# Shaping a minibinder against a NifU-like domain protein

How does a small, highly charged protein grip a surface that is partly oily and partly ionic? The target, a NifU-like domain protein from an unclassified Planctomycetota bacterium, presents an aromatic-rich N-terminal loop beside helices where small alanines mix with charged side chains. A binder has to cover the nonpolar parts without stranding charges away from water.

Target sequence: MKWSWWPFGRRRVATGDPARVAQAEAVLAELRPRFRADGGDVTLLGVDGGRVRVELRGACRSCAASVLTLKGALEPRLREQLDWFERLDS

Starting 94-residue minibinder: DDDFEELEYSDEDYKKMVFMFRFLRKMLKKRRRKNRDDPRRMRRYDEFDRRFDRERPIVENIERLLKEGRRPPKKDMVRLMRFAKEFLEKVLQQ

Structure prediction before any mutation:
């Protein structure tokens, strides 16, 4: 079974500077169990300068309120862990 | 058994692993500072700090080979993937 939540060897290749992509992936991986416990998930789409782009899925696929709650948990953690972080785009 | 040995790794994947390894060690250092008063966690952090030291020469060799335009051994990538997974599960996702 492939390790789909790591940024290695696969079709969902996040774009951007490899160092920043790797760092963002580590932060997402740290939080992913919390998202999954709430029935959601997070996928890194890319990093462009200080902008981190993700796809967030809430408890139901289209639940905007659930997505906003996940974004609210993720953005402060990214800012805490990544010195170069400027904004989260979802 | 995990599928790490069955994957194909690009030069970009090796570069990401070098950056990931160093960033994971920085995350460990932050955890140590925040949990100084928890002896059980600190013993685990000490164990992983030693394991980071053990893996560091392999990461440095990967970085060197990439700068020389040479392909790093796949077995080293697999070893580092397994280490990173264990660190994530036992330290970061607690």
């Amino acid at each position: 079974m492939k390790w789909s939540w790591w940024p290695f060897g696969r079709r969902r290749v996040a774009t951007g500077d490899p160092a920043r992509v790797a760092q963002a992936e580590a932060v997402l991986a740290e939080l992913r169990p919390r998202f999954r416990a709430d029935g959601g998930d997070v996928t890194l789409l890319g990093v462009d300068g200080g902008r981190v782009r993700v796809e967030l899925r809430g408890a139901c696929r289209s639940c905007a309120a659930s997505v906003l709650t996940l974004k609210g948990a993720l953005e402060p953690r990214l800012r805490e862990q990544l010195d170069w972080f400027e904004r989260l785009d979802s | 058994d995990d599928d790490f040995e069955e994957l194909e790794y690009s030069d970009e994947d090796y570069k990401k692993m070098v950056f990931m390894f160093r960033f994971l060690r920085k995350m460990l250092k932050k955890r140590r500072r925040k949990n100084r008063d928890d002896p059980r966690r600190m013993r685990r952090y000490d164990e992983f700090d030693r394991r980071f030291d053990r893996e560091r020469p392999i990461v440095e060799n990967i970085e060197r080979l990439l700068k020389e335009g040479r392909r790093p051994p796949k077995k080293d990538m697999v070893r580092l993937m397994r280490f990173a997974k264990e660190f994530l599960e036992k330290v970061l996702q607690q």

All structures and binding effects described here are computed, not measured. Each variant is made from and compared with the reference, the best design so far, and every replacement is in the binder.

## Arginine in place of Leu88

Arginine in place of Leu88 is predicted to destabilize the complex greatly. From the binder's third helix, the leucine rests on the target's Trp5, Trp6 and Ala29. The variant yields no reliable pose, but a charge is plausibly costly in such nonpolar surroundings.

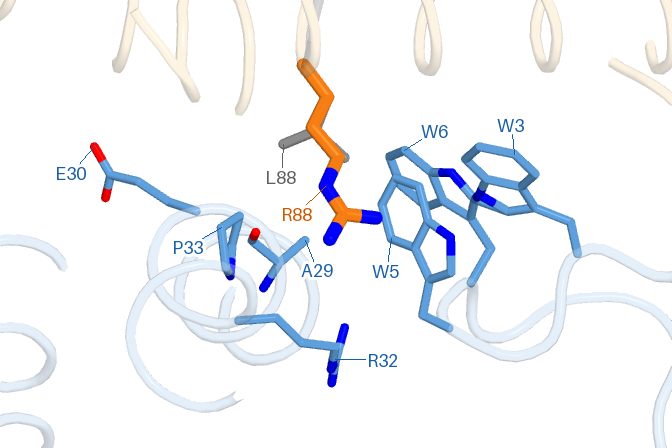
Arginine at 88 overlaid on the reference pose near target Trp5, Trp6 and Ala29, with the old side chain gray, the new orange and target residues blue. Dashes in these pictures mark polar contacts in a single prediction; only those that persist from model to model count as bonds in the text.

## Methionine in place of Gln93

Methionine in place of Gln93 is predicted to weaken binding sharply. This glutamine, near the end of the third helix, hydrogen-bonds to the backbone of target Ala29 and touches Pro33. Methionine has similar reach but no amide, which may explain why its binding mode is uncertain.

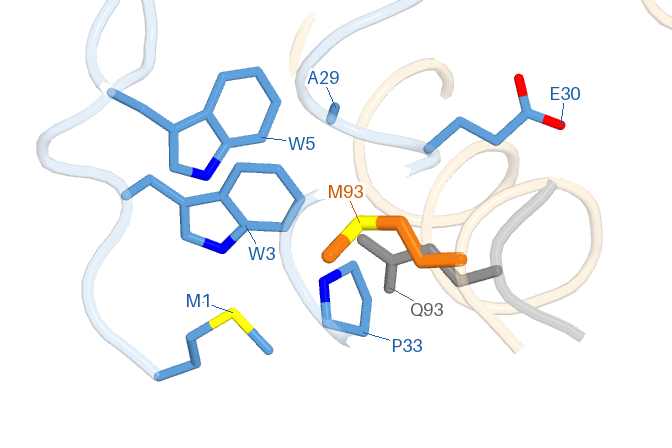
Methionine at 93 with target Ala29, Glu30 and Pro33.

## Tyrosine in place of Leu92

With tyrosine in place of Leu92, the design is expected to be a much weaker binder. The third-helix leucine lies against the target's Glu30. A broad, rigid ring may fit poorly there, though no dependable pose is available to check.

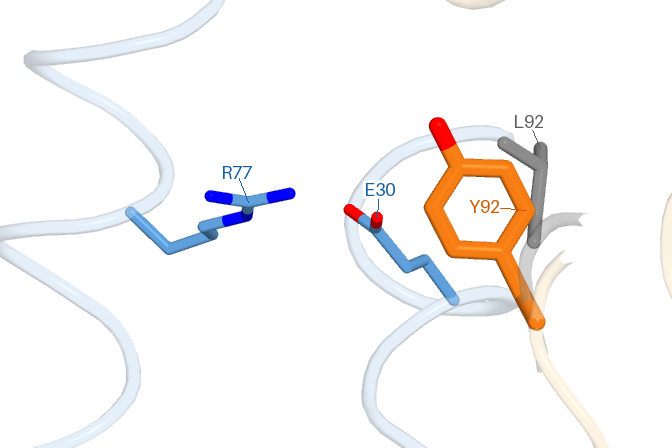
Tyrosine at 92 overlaid on the reference pose near target Glu30 and Arg77.

## Leucine in place of Phe4, histidine in place of Leu92

Leucine in place of Phe4, together with histidine in place of Leu92, is computed to be highly unfavorable. In the reference, Phe4 of the binder's opening loop meets target Trp3, while Leu92 meets Glu30. The variant cannot be placed with confidence, and either change could be responsible.

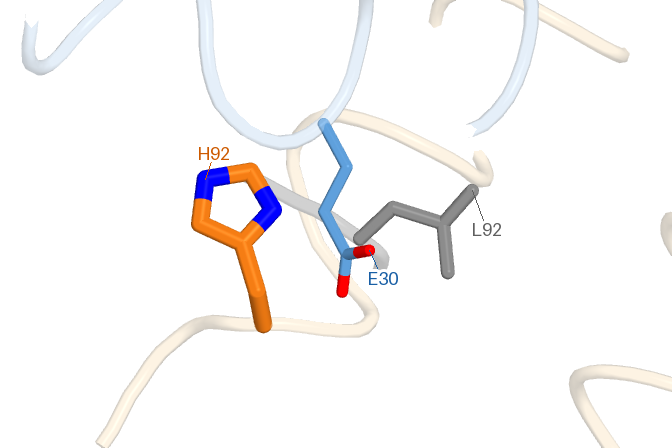
Histidine at 92 beside target Glu30.

## Histidine in place of Met20, methionine in place of Ala84

Histidine in place of Met20 and methionine in place of Ala84 are together predicted to diminish binding severely. Met20, in the first helix, bridges the target's loop (Trp6, Pro7, Phe8) and helix (Ala22, Ala26); Ala84, in the third, abuts Trp6. Added polarity or crowding could each explain the lack of a convincing pose.

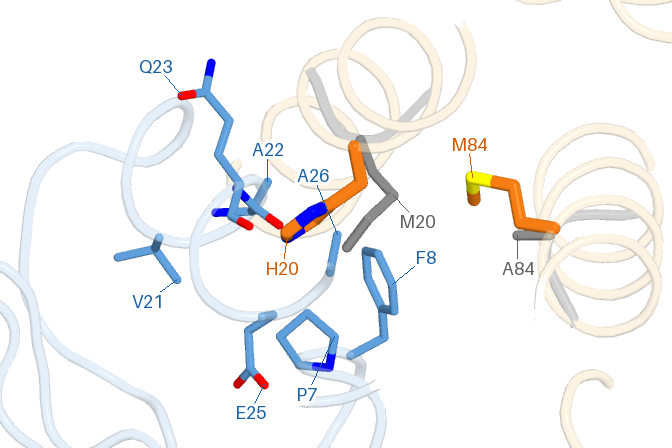
Histidine at 20 and methionine at 84 overlaid on the reference pose near target Phe8, Ala22 and Ala26.

## Isoleucine in place of Phe23

Isoleucine in place of Phe23 is predicted to destabilize the complex substantially. The first-helix ring spreads across the target's Gln23, Ala26, Val27, Gln81 and Leu82. The new arrangement is unresolved, but a shorter, branched side chain probably cannot span that patch.

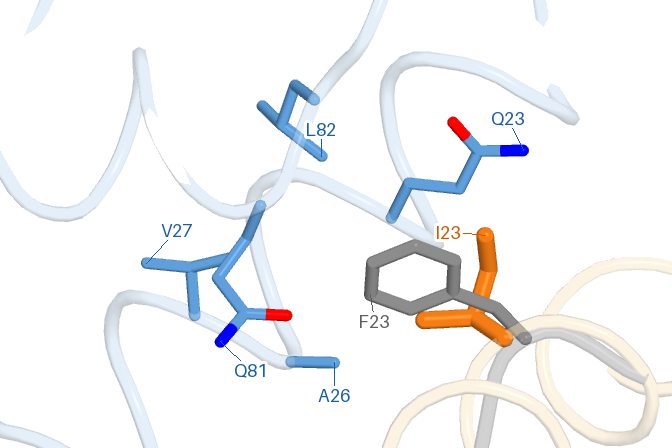
Isoleucine at 23 overlaid on the reference pose near target Ala26, Val27 and Leu82.

## Threonine in place of Glu8, methionine in place of Leu92

Pairing threonine in place of Glu8 with methionine in place of Leu92 is expected to give a far weaker binder, with no trustworthy pose. The loop glutamate only grazes target Gly9, whereas Leu92 sits on Glu30. Suspicion falls on position 92, though this pair cannot separate the effects.

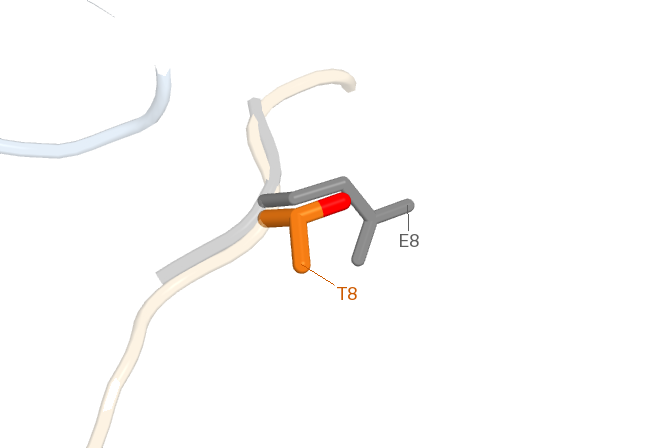
Threonine at 8, with no target residue close enough to draw.

## Serine in place of Gln93

Serine in place of Gln93 is predicted to diminish binding greatly, and the pose becomes uncertain. Serine can donate a hydrogen bond, but is probably too short to reproduce glutamine's contacts with target Ala29 and Pro33.

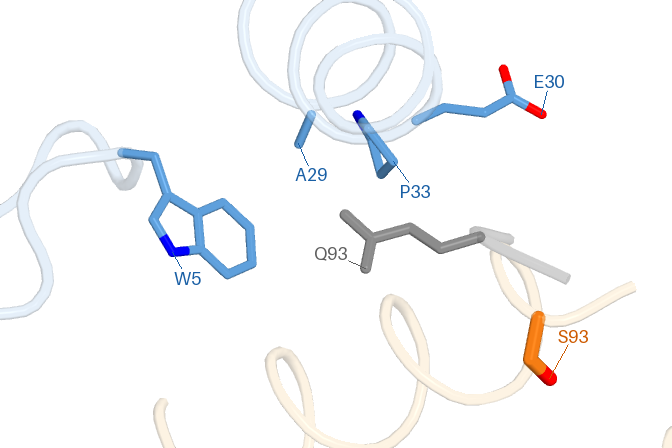
Serine at 93 overlaid on the reference pose near target Ala29 and Pro33.

## Proline in place of Gln93

Proline in place of Gln93 is computed to be strongly unfavorable, leaving no credible pose. It has no donor for the backbone of target Ala29 and may also distort the binder's helix end.

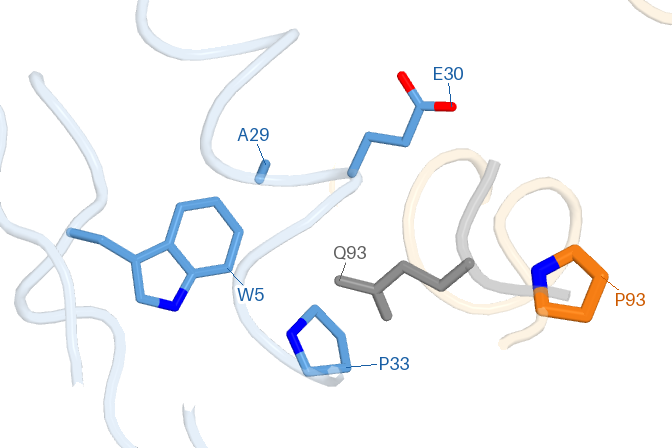
Proline at 93 with target Ala29, Glu30 and Pro33.

## Glutamate in place of Lys15

Glutamate in place of Lys15 is predicted to strengthen binding. The first-helix lysine has no steady partner, whereas glutamate leans on the target's Pro18. Elsewhere, binder Met81 gains target Trp6 and binder Gln93 gains Glu30, while binder Met20 loses Pro7 and binder Leu88 loses Trp6.

No new salt bridge appears. The benefit may come from this repacking, or from reducing positive charge near the target's arginine-bearing loop. This variant becomes the reference.

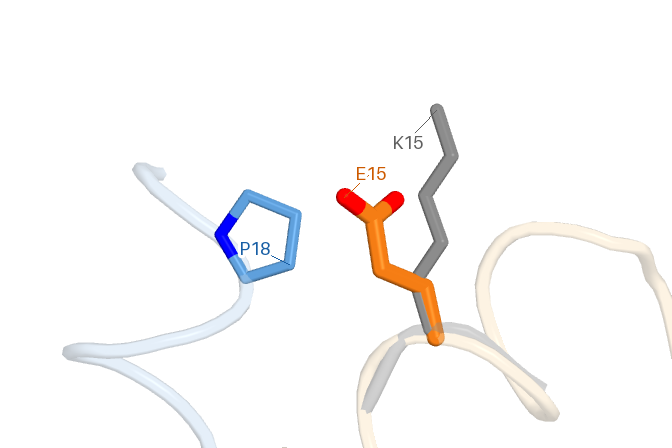
Glutamate at 15 beside target Pro18.

## Methionine in place of Asp2

Methionine in place of Asp2 is predicted to weaken binding. The loop aspartate has no lasting target contact, and methionine reaches the target's Trp3 and Trp6. These apparently suitable contacts do not explain the result, and Asp2 stays.

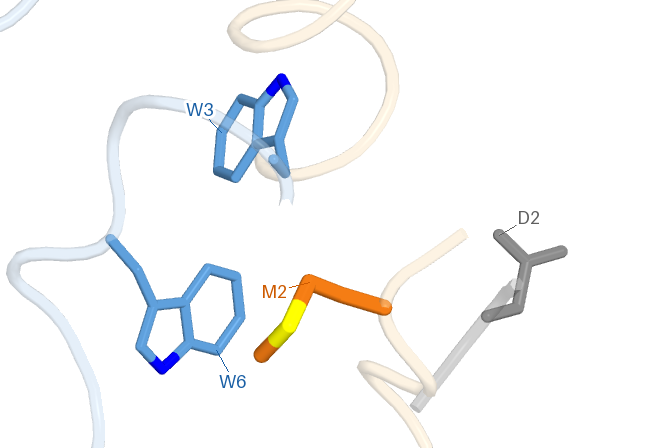
Methionine at 2 near target Trp3 and Trp6, with the old binder overlaid on the new pose.

## Leucine in place of Lys16

Leucine in place of Lys16 is predicted to stabilize the complex. The first-helix lysine lies on the target's Phe8 and Pro18; in a shifted pose, leucine nestles among Trp5, Trp6, Ala19 and Ala22. Binder Phe19 and Met20 pick up target Gln23, although binder Tyr9 and Asp13 leave Phe8.

These neighbors are nonpolar, so leucine probably covers them without the cost of pulling a charge out of water. The replacement joins Glu15 in the reference.

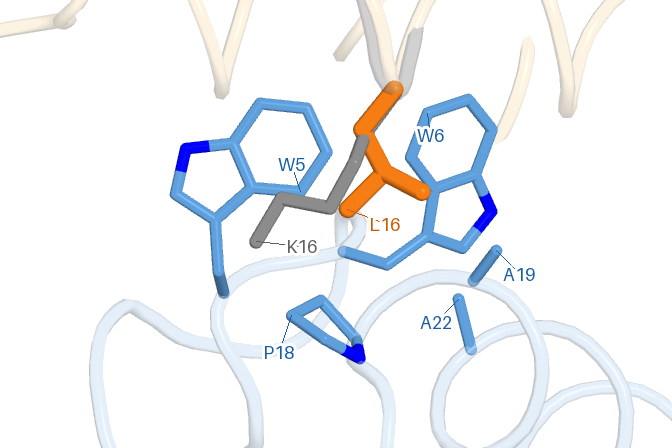
Leucine at 16 near target Trp5, Trp6, Ala19 and Ala22, with the old binder overlaid on the new pose.

## Tryptophan in place of Phe19, leucine in place of Ala84

Tryptophan in place of Phe19 plus leucine in place of Ala84 is expected to make a much weaker binder. In the reference, first-helix Phe19 covers target Ala19 and Gln23, and Ala84 touches target Pro7. Both replacements add bulk, so crowding is plausible, but no reliable pose shows where.

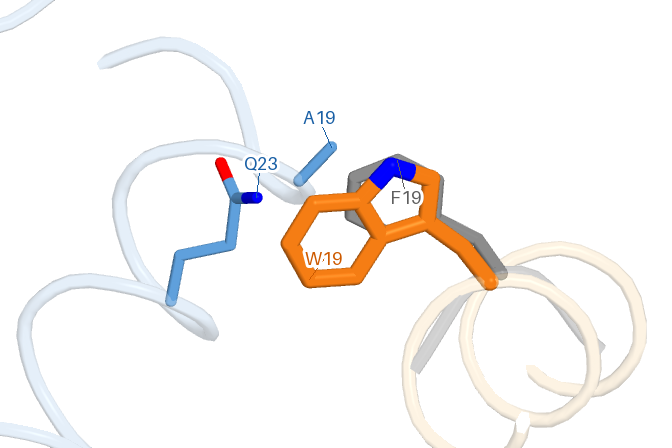
Tryptophan at 19 overlaid on the reference pose near target Ala19 and Gln23.

## Isoleucine in place of Leu16, phenylalanine in place of Met20

Isoleucine in place of Leu16 with phenylalanine in place of Met20 is computed to be unfavorable. Position 16 gives up the target's Trp5, Trp6, Ala19 and Ala22 and touches only Pro18. Position 20 keeps Trp6 and Ala22, trading Gln23 for Ala26. Thinner packing may outweigh the relief of a repulsion between binder Arg31 and target Arg77, but neither replacement is tested alone.

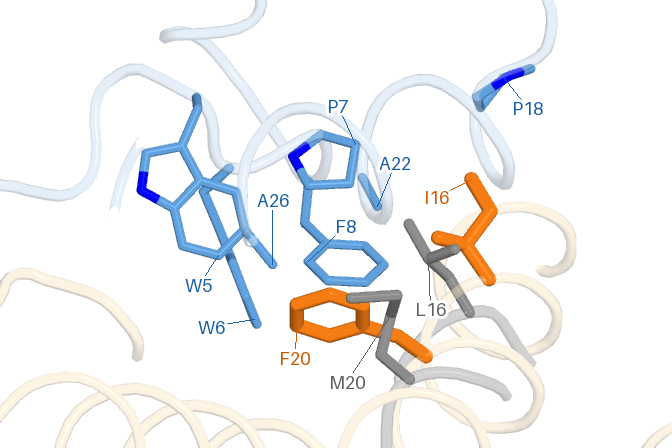
Isoleucine at 16 and phenylalanine at 20 with target Trp6, Pro18, Ala22 and Ala26.

## Asparagine in place of Gln93

Asparagine in place of Gln93 is predicted to weaken binding markedly. It still touches target Pro33, but the hydrogen bond to Ala29 disappears. The pose shifts, separating binder Phe4, Leu16 and Leu88 from target Pro7, Trp5 and Phe8, respectively. Asparagine is glutamine shortened by a methylene, so with the methionine, serine and proline results, this suggests that both amide and reach matter.

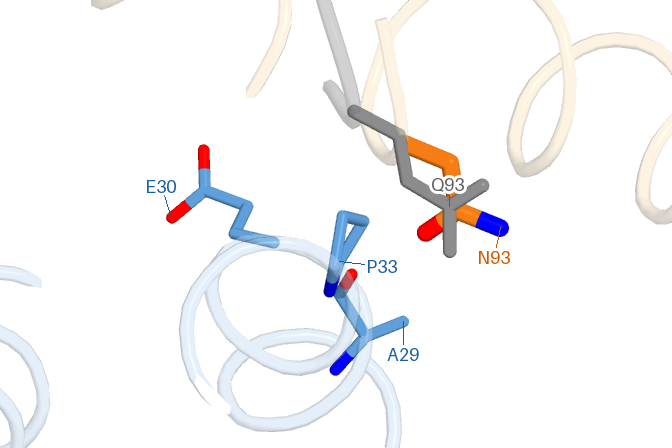
Asparagine at 93 with target Ala29, Glu30 and Pro33.

## Isoleucine in place of Met17

Isoleucine in place of Met17 is predicted to destabilize the complex considerably. This first-helix position keeps target Trp6 and adds Phe8, but the binder moves: its Phe4 and Met81 lose target Pro7, and its Leu16 loses Trp5. Other Phe8 contacts form, so the cause is unclear; branching near the backbone may fit less well than flexible methionine.

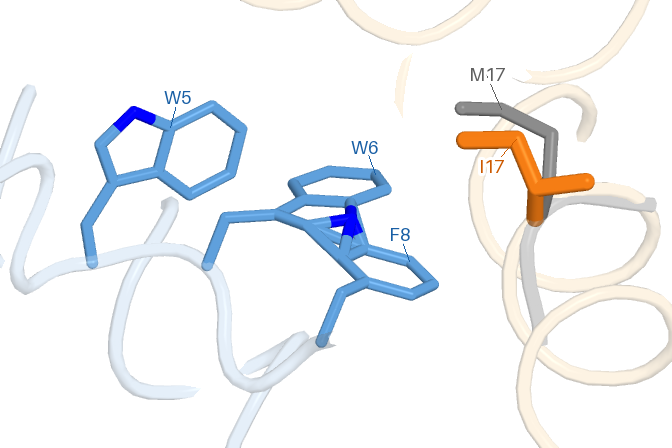
Isoleucine at 17 with target Trp5, Trp6 and Phe8.

## Leucine in place of Glu12, isoleucine in place of Leu88

Leucine in place of Glu12 combined with isoleucine in place of Leu88 is predicted to boost binding greatly. The first-helix glutamate has no steady contact, while leucine reaches the target's Val13 and Pro18. Position 88 keeps target Ala29 and exchanges Phe8 for Trp3 and Trp6. As the pose shifts, binder Leu7 meets target Gly9 and binder Tyr9 meets Phe8 and Gly9, while binder Leu16 releases Trp5.

Broader nonpolar coverage of the target's loop is a reasonable explanation, although the credit belongs to the pair. Both replacements enter the reference.

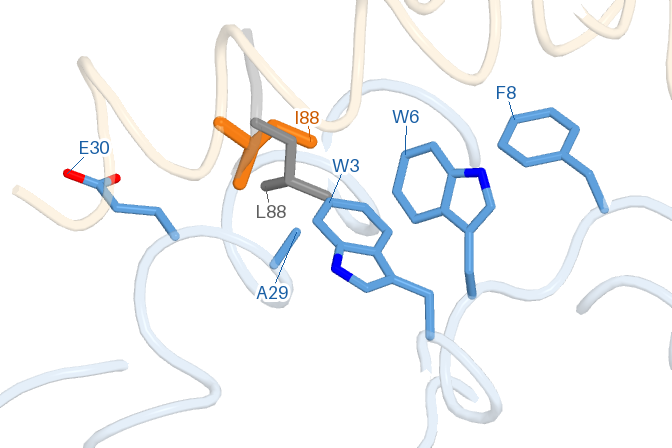
Isoleucine at 88 with target Trp3, Trp6, Phe8 and Ala29.

## Tryptophan in place of Phe19

Tryptophan in place of Phe19, now on its own, is predicted to diminish binding sharply. Either ring rests on the target's Pro18 and Ala19, so the contacts do not explain the drop. The larger ring finds no new partner and may simply fit less comfortably.

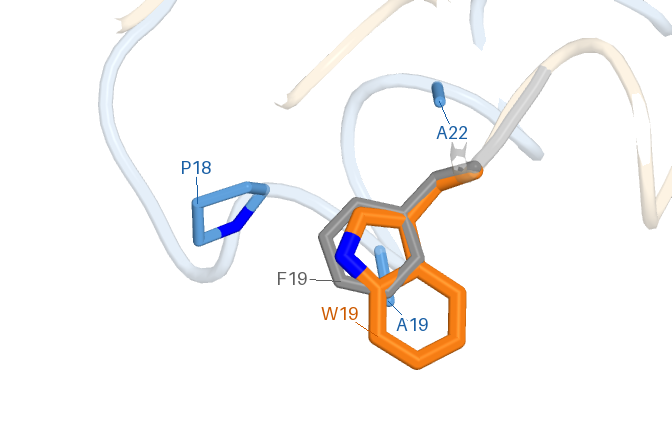
Tryptophan at 19 with target Pro18, Ala19 and Ala22.

## Tryptophan in place of Tyr9

With tryptophan in place of Tyr9, the design is expected to be a weaker binder. This loop position keeps target Phe8 but loses Gly9. Binder Asp13 also loses its hydrogen bond to that glycine's backbone, and binder Asp3 its salt bridge to target Arg10. The bigger ring seems to disturb the fit between the loops, despite new contacts with target Trp3 and Trp5 elsewhere.

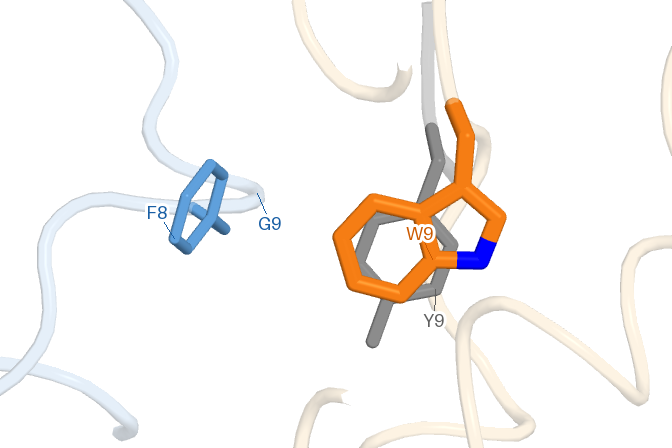
Tryptophan at 9 with target Phe8 and Gly9.

## What the target asks of a binder

The best design carries leucine in place of Glu12, glutamate in place of Lys15, leucine in place of Lys16 and isoleucine in place of Leu88. It has a confidently modelled interface and is expected to be a far stronger binder than the starting design.

Final sequence: DDDFEELEYSDLDYELMVFMFRFLRKMLKKRRRKNRDDPRRMRRYDEFDRRFDRERPIVENIERLLKEGRRPPKKDMVRLMRFAKEFIEKVLQQ

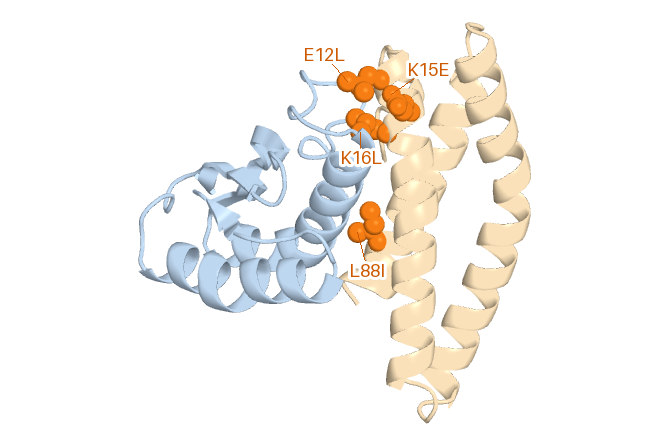
The final complex, with the target pale blue, the binder pale orange and side chains that differ from the start as orange spheres.

The predictions favor a nonpolar face against the target's Trp3, Trp6, Phe8 and Pro18 and its helix alanines. On the binder, that means leucines at 12 and 16, flexible methionines at 17 and 20, and an aliphatic side chain at 88, with Leu12 and Ile88 supported as a pair. They also favor tyrosine at 9, phenylalanines at 19 and 23, and leucine at 92.

Polar groups complete the modelled interface. Binder Gln93 and Asp13 hydrogen-bond to the target's backbone, and binder Asp3, Arg31 and Lys34 pair with target Arg10, Glu30 and Glu80, respectively. Glutamate is preferred to lysine at 15.

The predictions argue against positive charge at 16 or 88, tryptophan at 9 or 19, isoleucine at 17 or 23, and losing the amide or length of Gln93. Extra nonpolar contact is not enough by itself, as methionine at 2 shows: it appears to help only where the side chain's shape suits the surface.